# Nanobody substitutions against a Bacteroidota RNA-binding protein

The target is an RNA-binding protein from Bacteroidota, possibly a single domain of it.

Target sequence: MFSGNKEKKMSAAIKEWLNENNLDSKIEETRLMSEWENIVGSLINEHTVSKRIDKGVLYIKLDSASLRHELSYARDKLKNNLNKTVGKEVIINIVFT

Starting nanobody, numbered sequentially along the chain: EVQLVESGGGQVETGGSLRLSCQASGSTSSIVVMAWFRQRPGKEREFVATITLKIDLTTYGSSVKGRFTISRDNAKSTVYLQMNSLKPEDTAVYYCYAEWPGGESWGQGTQVTVSS

The two are predicted to dock like this:
Amino acid sequence: MFSGNKEKKMSAAIKEWLNENNLDSKIEETRLMSEWENIVGSLINEHTVSKRIDKGVLYIKLDSASLRHELSYARDKLKNNLNKTVGKEVIINIVFT
Amino acid sequence: EVQLVESGGGQVETGGSLRLSCQASGSTSSIVVMAWFRQRPGKEREFVATITLKIDLTTYGSSVKGRFTISRDNAKSTVYLQMNSLKPEDTAVYYCYAEWPGGESWGQGTQVTVSS
């Protein structure tokens, strides 16, 4: 039924599917992070040192301890608004550092 | 484009209260943030309070935290600054600020004077 050729073609198709889904994930993550300022505004964005996503967690580094404290109370609203801008659940949590 | 009009400034004794209003008009549905800044005599303009309209996050400058409260009405076109326990060092021109993806606007300012 399946020869070595067909198995190699199926393996290549699986790898292509994984690459396509990984690329789409990175595009969605980039879009989500680019929307940060549109959610929090420029005043909070100026205190944002860096943004990155790893395994569904958005890490936000801030240069203000009081802002980290205040934003922690808005974590769920931030997550929901950011995911809404992409139209799917890209992140499952936000960590403020 | 967004236009801002402040009101509610005036003169009050130390320990008193005032409530500032800022009404936005124009393309108000696009506003991301509204804020209050102030300029004290001889000083640079400084941050007072902000509210992010999508998540209702409020933050305050350290000198006013606990005494001032920023809020908005349900229409989301007007923000308020409730100023309690006023001190002479709160004497300043208070400016309303709004921003959206295409720009920002400042109000003309309203004078607050706190007497001893």
């Amino acid at each position: 039924m399946f020869s070595g050729n067909k198995e190699k073609k199926m393996s290549a198709a699986i790898k292509e599917w994984l690459n396509e889904n990984n690329l789409d994930s990175k595009i969605e993550e980039t879009r989500l992070m680019s929307e940060w300022e549109n959610i929090v505004g420029s005043l909070i964005n100026e205190h944002t040192v860096s943004k990155r996503i790893d395994k569904g967690v958005l890490y936000i580094k801030l240069d203000s301890a009081s802002l980290r404290h205040e934003l922690s109370y808005a974590r769920d609203k931030l997550k929901n608004n950011l995911n809404k801008t992409v139209g799917k659940e890209v992140i499952i949590n936000i960590v403020f550092t | 484009e967004v236009q801002l009009v402040e009101s509610g400034g005036g003169q009050v004794e130390t320990g008193g209260s005032l409530r500032l209003s800022c009404q936005a008009s124009g393309s108000t549905s696009s506003i991301v943030v509204m804020a209050w800044f102030r300029q004290r005599p001889g000083k640079e303009r400084e941050f007072v309070a902000t509210i992010t309209l999508k998540i209702d996050l409020t933050t305050y400058g350290s000198s006013v935290k606990g005494r001032f409260t920023i809020s908005r009405d349900n229409a989301k076109s007007t923000v308020y600054l409730q100023m309690n326990s006023l001190k002479p060092e709160d004497t300043a021109v208070y400016y309303c600020y709004a921003e959206w993806p295409g720009g920002e606007s400042w109000g003309q300012g309203t004078q607050v004077t706190v007497s001893s």

All structures and outcomes here come from computational prediction, and none has been tested experimentally.

## V33N

The first mutant, V33N in the nanobody's CDR1, ranks better than the starting design. The original valine only grazes target V40, G41 and L43, and the asparagine stays in similarly light contact with G41 and L43. Elsewhere, nanobody Y97 in CDR3 now packs against target L43.

The valine buries little, so replacing it with a polar side chain probably costs little. The gain may come from the Y97 contact, since N33 itself shows no new interaction that would explain it. V33N becomes the baseline.

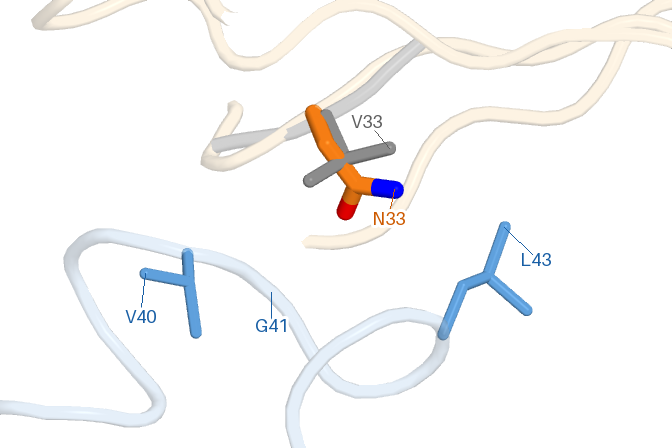
V33N beside target V40, G41 and L43, with the old side chain in gray, the new one in orange and target residues in blue. In every panel, a dashed line is a polar contact in that particular model; the description keeps to bonds found in a majority of the models.

## T28V

T28V, also in CDR1, is predicted to be neutral. Neither threonine nor valine keeps a steady contact with the target, so exchanging a hydroxyl for a methyl group has no obvious partner to affect. Nanobody I55 loses its packing against target N81, apparently without much consequence. The baseline keeps T28.

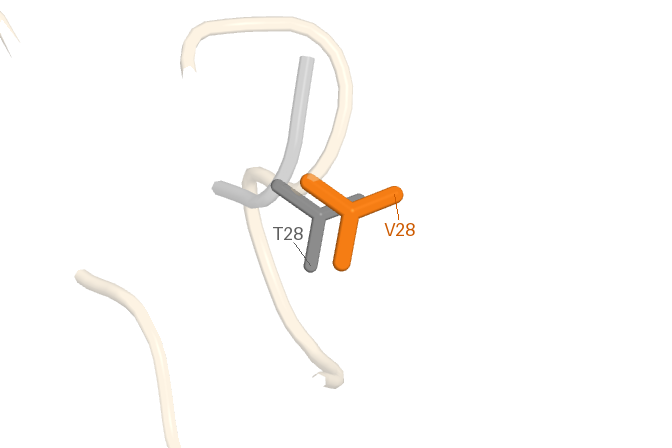
T28V, with no target residue near enough to be drawn.

## T52N+T59D

With the CDR2 pair T52N+T59D, the modelled interface improves. Nanobody T52 rests against target V40, whereas N52 hydrogen-bonds to the backbone of target I39 and V40. An asparagine amide can both donate and accept hydrogen bonds, which suits exposed main-chain groups even when their residues are hydrophobic. At position 59, a threonine that only brushes target I44 and L67 gives way to an aspartate that hydrogen-bonds to target S66 and packs against L67.

The surroundings adjust too. Nanobody N33 gains a hydrogen bond to the backbone of target V40, nanobody I55 picks up target A74 while losing N81, and nanobody D56 forms a salt bridge with target K77. The salt bridge from nanobody K65 to target E70 disappears, but so does a like-charge approach between nanobody E99 and target E37.

The added polar contacts plausibly explain the gain, though this mutant cannot apportion it between the substitutions. Both join the baseline.

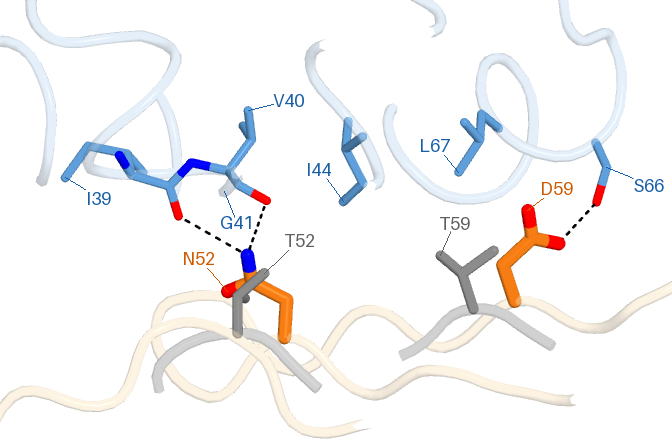
T52N+T59D with target I39, V40, G41, I44, S66 and L67.

## L57E

Predicted affinity falls sharply with L57E in CDR2. In the baseline, the leucine lies against target I44, E70 and L71, all on helices. With glutamate there, the prediction no longer settles on a reliable complex, so there are no new contacts to read.

The likely trouble is that a carboxylate would have to shed water to sit against I44 and L71, while also approaching the negative charge of E70. L57 stays.

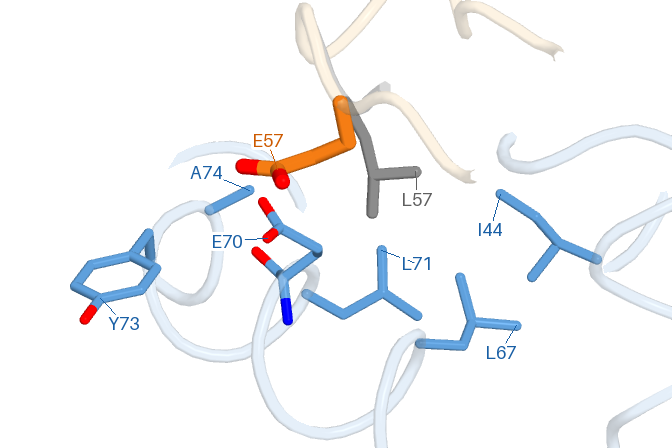
L57E with target I44, L67, E70, L71, Y73 and A74.

## I55T

I55T, another CDR2 substitution, is predicted to be strongly deleterious. The isoleucine packs against target A74, K77 and L78, neighbors along one face of a helix, and the threonine mutant has no trustworthy binding mode.

Threonine keeps the branch at the beta carbon but is shorter and carries a hydroxyl. This suggests that branching alone is not enough, and that the patch needs the nonpolar bulk of isoleucine. The baseline is unchanged.

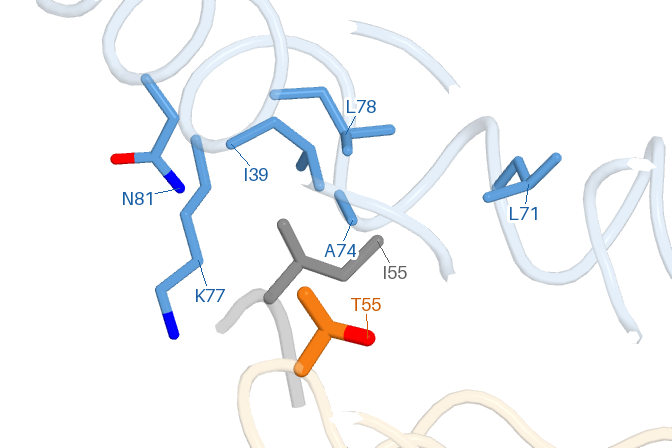
I55T with target I39, L71, A74, K77, L78 and N81.

## L57M

L57M is predicted to boost binding. Methionine keeps the leucine's contacts with target I44, E70 and L71 and extends them to L67. In CDR1, nanobody V32 also comes to rest against target V40.

Methionine is hydrophobic like leucine, but longer, unbranched and more flexible, which probably lets it follow this surface more closely. Taken together with L57E, the result points to a site that rewards nonpolar reach and tolerates negative charge poorly. M57 is carried forward in the new baseline.

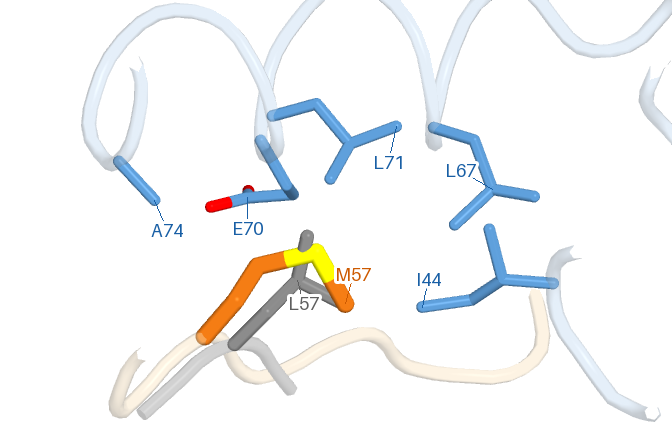
L57M with target I44, L67, E70, L71 and A74.

## I55R

The I55R mutant ranks far worse than the baseline. Where isoleucine sits against target A74, K77 and L78, arginine leaves the nanobody without a confidently placed interface.

Arginine has a hydrocarbon stem, but it ends in a bulky positive group that would have to fit near target K77 and a largely nonpolar patch. With both a smaller polar residue and a larger charged one faring badly, compact hydrophobic packing looks like the requirement. I55 is retained.

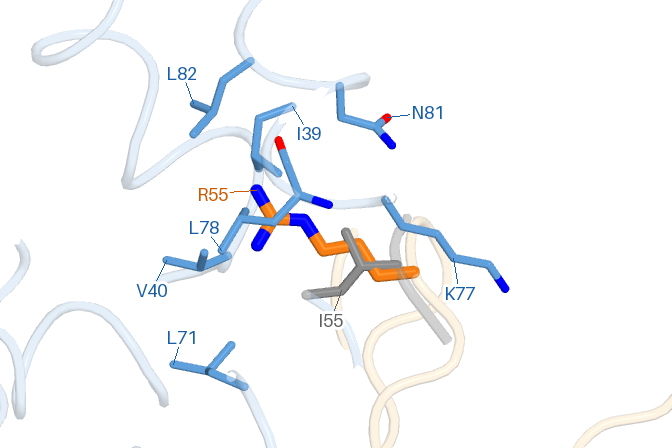
I55R superimposed on the baseline's pose, with target I39, V40, L71, K77, L78, N81 and L82.

## D59P

D59P is predicted to diminish binding. The aspartate hydrogen-bonds to target S66 and packs against L67, although it also sits near the like charge of E70. Proline makes only glancing contact with L67 and E70. Nanobody K54 gains packing against target I39, while nanobody V32 loses it with V40.

Removing the possible repulsion from E70 does not seem to repay the loss of the S66 bond and the L67 packing. Proline also restricts the backbone and lacks an amide hydrogen, which could disturb this end of CDR2. The baseline keeps D59.

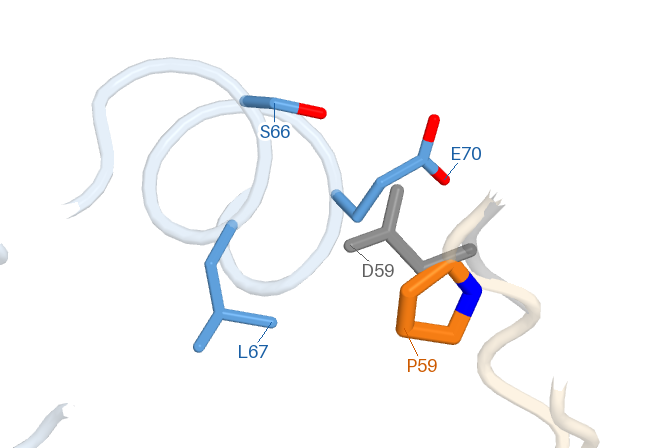
D59P with target S66, L67 and E70.

## K54R+D59G

The modelled interface deteriorates severely with K54R+D59G. In the baseline, nanobody K54 just skims target I39 and N81, while D59 engages S66 and L67. The double mutant yields no dependable docked structure.

Arginine preserves the charge at a peripheral position, whereas glycine removes an interacting side chain and loosens the backbone. That makes D59G the more natural suspect, but neither substitution is tested alone, so a cost from K54R remains possible. Neither is kept.

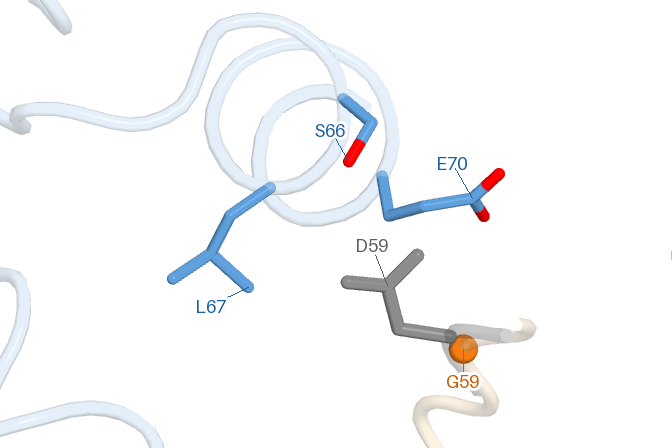
The D59G substitution with target S66, L67 and E70.

## K54N+I55Q

K54N+I55Q also ranks much worse. The light contact of nanobody K54 with target I39 and N81, and the packing of I55 against target A74, K77 and L78, have no readable counterparts because the mutant's placement is too uncertain.

Glutamine puts a polar amide where isoleucine supplies hydrocarbon, so the result agrees with I55T and I55R. It is weaker evidence about position 55, however, because K54N removes a positive charge next door at the same time. The baseline stands.

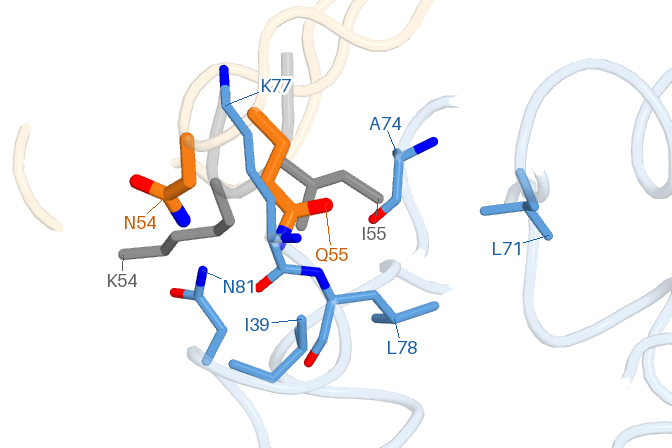
K54N+I55Q overlaid on the baseline's pose, with target I39, L71, A74, K77, L78 and N81.

## D59S

D59S brings a large drop in predicted affinity. Serine hydrogen-bonds to target E70, replacing the aspartate's bond to S66 and its packing against L67. Nanobody M57 also loses target L67, and nanobody V32 loses target V40.

On paper, trading a like-charge neighbor for a hydrogen bond is attractive. Yet both serine and proline give up the S66 bond and close packing on L67, which suggests that those contacts matter more than relief from E70. The contacts do not clearly show why serine fares worse than proline. D59 remains in place.

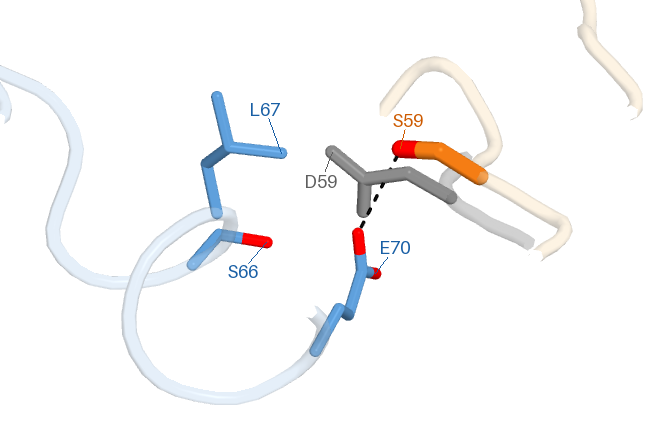
D59S with target S66, L67 and E70.

## N33Q+A35M

The CDR1 pair N33Q+A35M is predicted to be highly deleterious. Nanobody N33 hydrogen-bonds to the backbone of target V40, while the longer glutamine only makes loose contact along target V40, G41, S42 and L43. Methionine at 35 engages L43 no more closely than alanine does.

Nanobody T50 gains packing against target L43, but Y97 loses it, E99 loses its hydrogen bond to the L43 backbone, and V32 comes away from target V40. The extra bulk may shift the nanobody out of register with this stretch of the target. Either substitution could be responsible, and both are dropped.

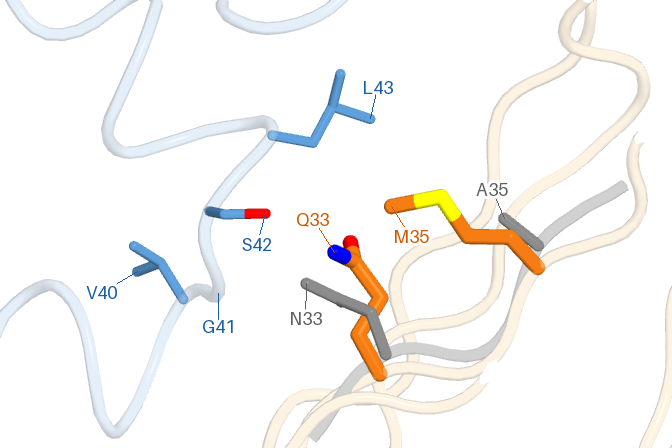
N33Q+A35M with target V40, G41, S42 and L43.

## N52L

Putting in N52L is predicted to diminish binding substantially. Leucine packs against target V40 and I44, but cannot reproduce the asparagine's hydrogen bonds to the backbone of I39 and V40. Nanobody N33 loses its own backbone bond, and nanobody M57 loses target I44. Nanobody V32 moves from target V40 to N38, nanobody K54 packs against target I39, and nanobody E99 again approaches the negative target E37.

This single substitution supports a real role for N52. Although the nearby target side chains are hydrophobic, their backbone appears to need a well-placed polar partner, a role that neither leucine nor the original threonine fills. The baseline retains N52.

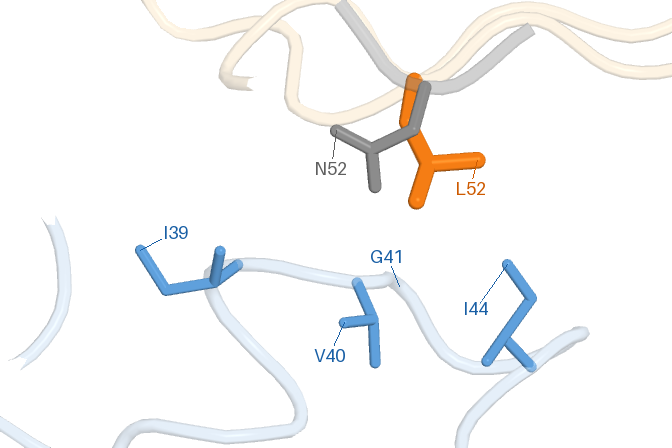
N52L with target I39, V40, G41 and I44.

## T50Y

With T50Y in CDR2, the mutant ranks far below the baseline. Threonine has only marginal contact with target L43, whereas tyrosine packs against L43 and I44 and hydrogen-bonds to the backbone of V40. Meanwhile, nanobody V32 loses target V40 and nanobody M57 loses target L67.

The local contacts look better, so they do not account for the outcome. One possibility is that the rigid ring takes up too much room and stops neighboring residues from seating properly. T50Y is not kept.

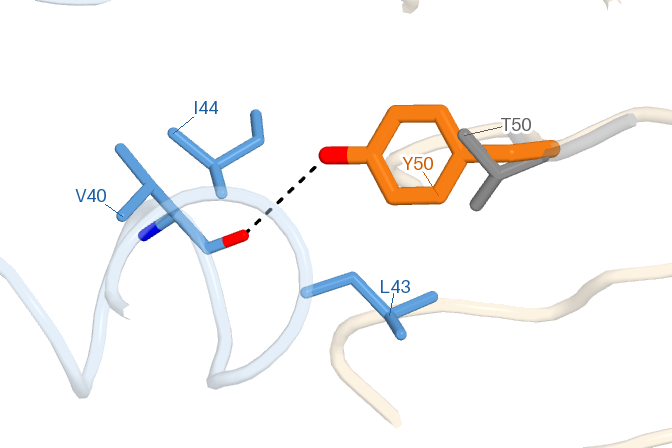
T50Y with target V40, L43 and I44.

## E99L

E99L in CDR3 causes a steep fall in predicted affinity. The glutamate lies against target G41 and S42, hydrogen-bonding to the S42 side chain and to the backbone of S42 and L43. The leucine mutant gives no credible bound arrangement.

Target G41 is a loop residue leading into a helix. Backbone amides at the start of a helix lack their usual partners, and a carboxylate is well suited to capping them. Leucine cannot do this, which probably explains the loss. E99 stays.

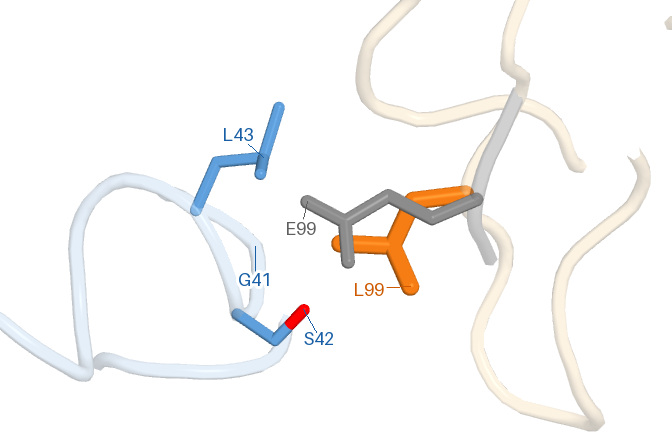
E99L placed on the baseline's pose, with target G41, S42 and L43.

## T50I

T50I is predicted to be beneficial. In place of the threonine's faint contact with target L43, isoleucine packs against both L43 and I44. Nanobody F37 in the framework also gains packing against target L43, and nanobody D59 against target S66.

Isoleucine keeps threonine's beta branching while adding a modest amount of nonpolar volume. It reaches the same target side chains as tyrosine without costing contacts elsewhere, which suggests a space that threonine underfills and tyrosine crowds. I50 joins the baseline.

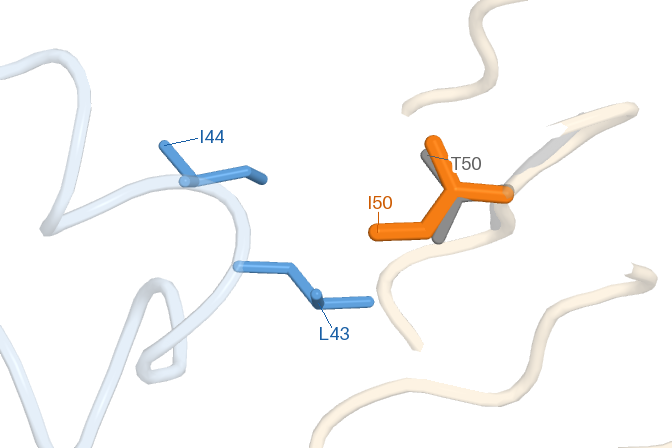
T50I with target L43 and I44.

## The resulting nanobody

The best design overall is V33N+T50I+T52N+L57M+T59D. It ranks far better than the starting nanobody, and its interface is predicted with confidence.

Final sequence: EVQLVESGGGQVETGGSLRLSCQASGSTSSIVNMAWFRQRPGKEREFVAIINLKIDMTDYGSSVKGRFTISRDNAKSTVYLQMNSLKPEDTAVYYCYAEWPGGESWGQGTQVTVSS

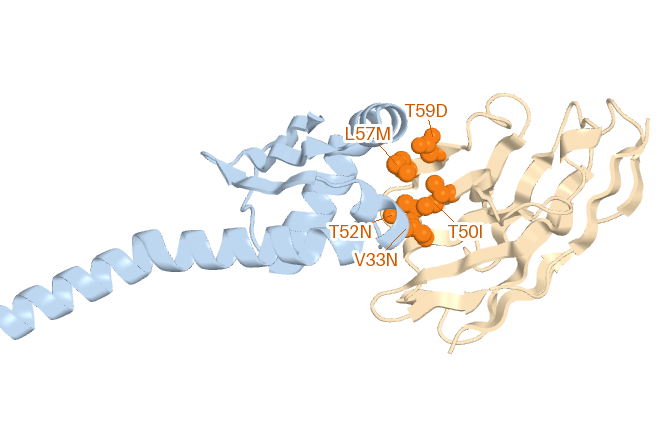
The whole final complex, with the target in pale blue, the nanobody in pale orange and side chains that differ from the start as orange spheres.

## What the predictions favor for this target

The predictions favor precisely placed polar groups along target I39 to L43. Nanobody N52 bonds to the backbone of I39 and V40, N33 to that of V40, and E99 to S42 and the backbone of L43. Leucine is a poor replacement at either 52 or 99.

The target's helical surfaces favor hydrophobic side chains of the right size. Nanobody I50 covers target L43 and I44, with F37 and Y97 also against L43. Nanobody M57 spans target I44, L67, E70 and L71, and I55 fits against target A74, K77 and L78. Avoid polar or charged residues at 55, glutamate at 57 and a ring as large as tyrosine at 50. Enlarging 33 and 35 together is also disfavored.

Around that packing, aspartate is the preferred residue among those tried at nanobody position 59, bonding to target S66 despite the nearby E70. Nanobody K65 also bonds to S66 and D56 pairs with target K77, though neither is tested by substitution. Above all, the predictions favor side chains that add contact while leaving their neighbors' backbone hydrogen bonds and packing intact.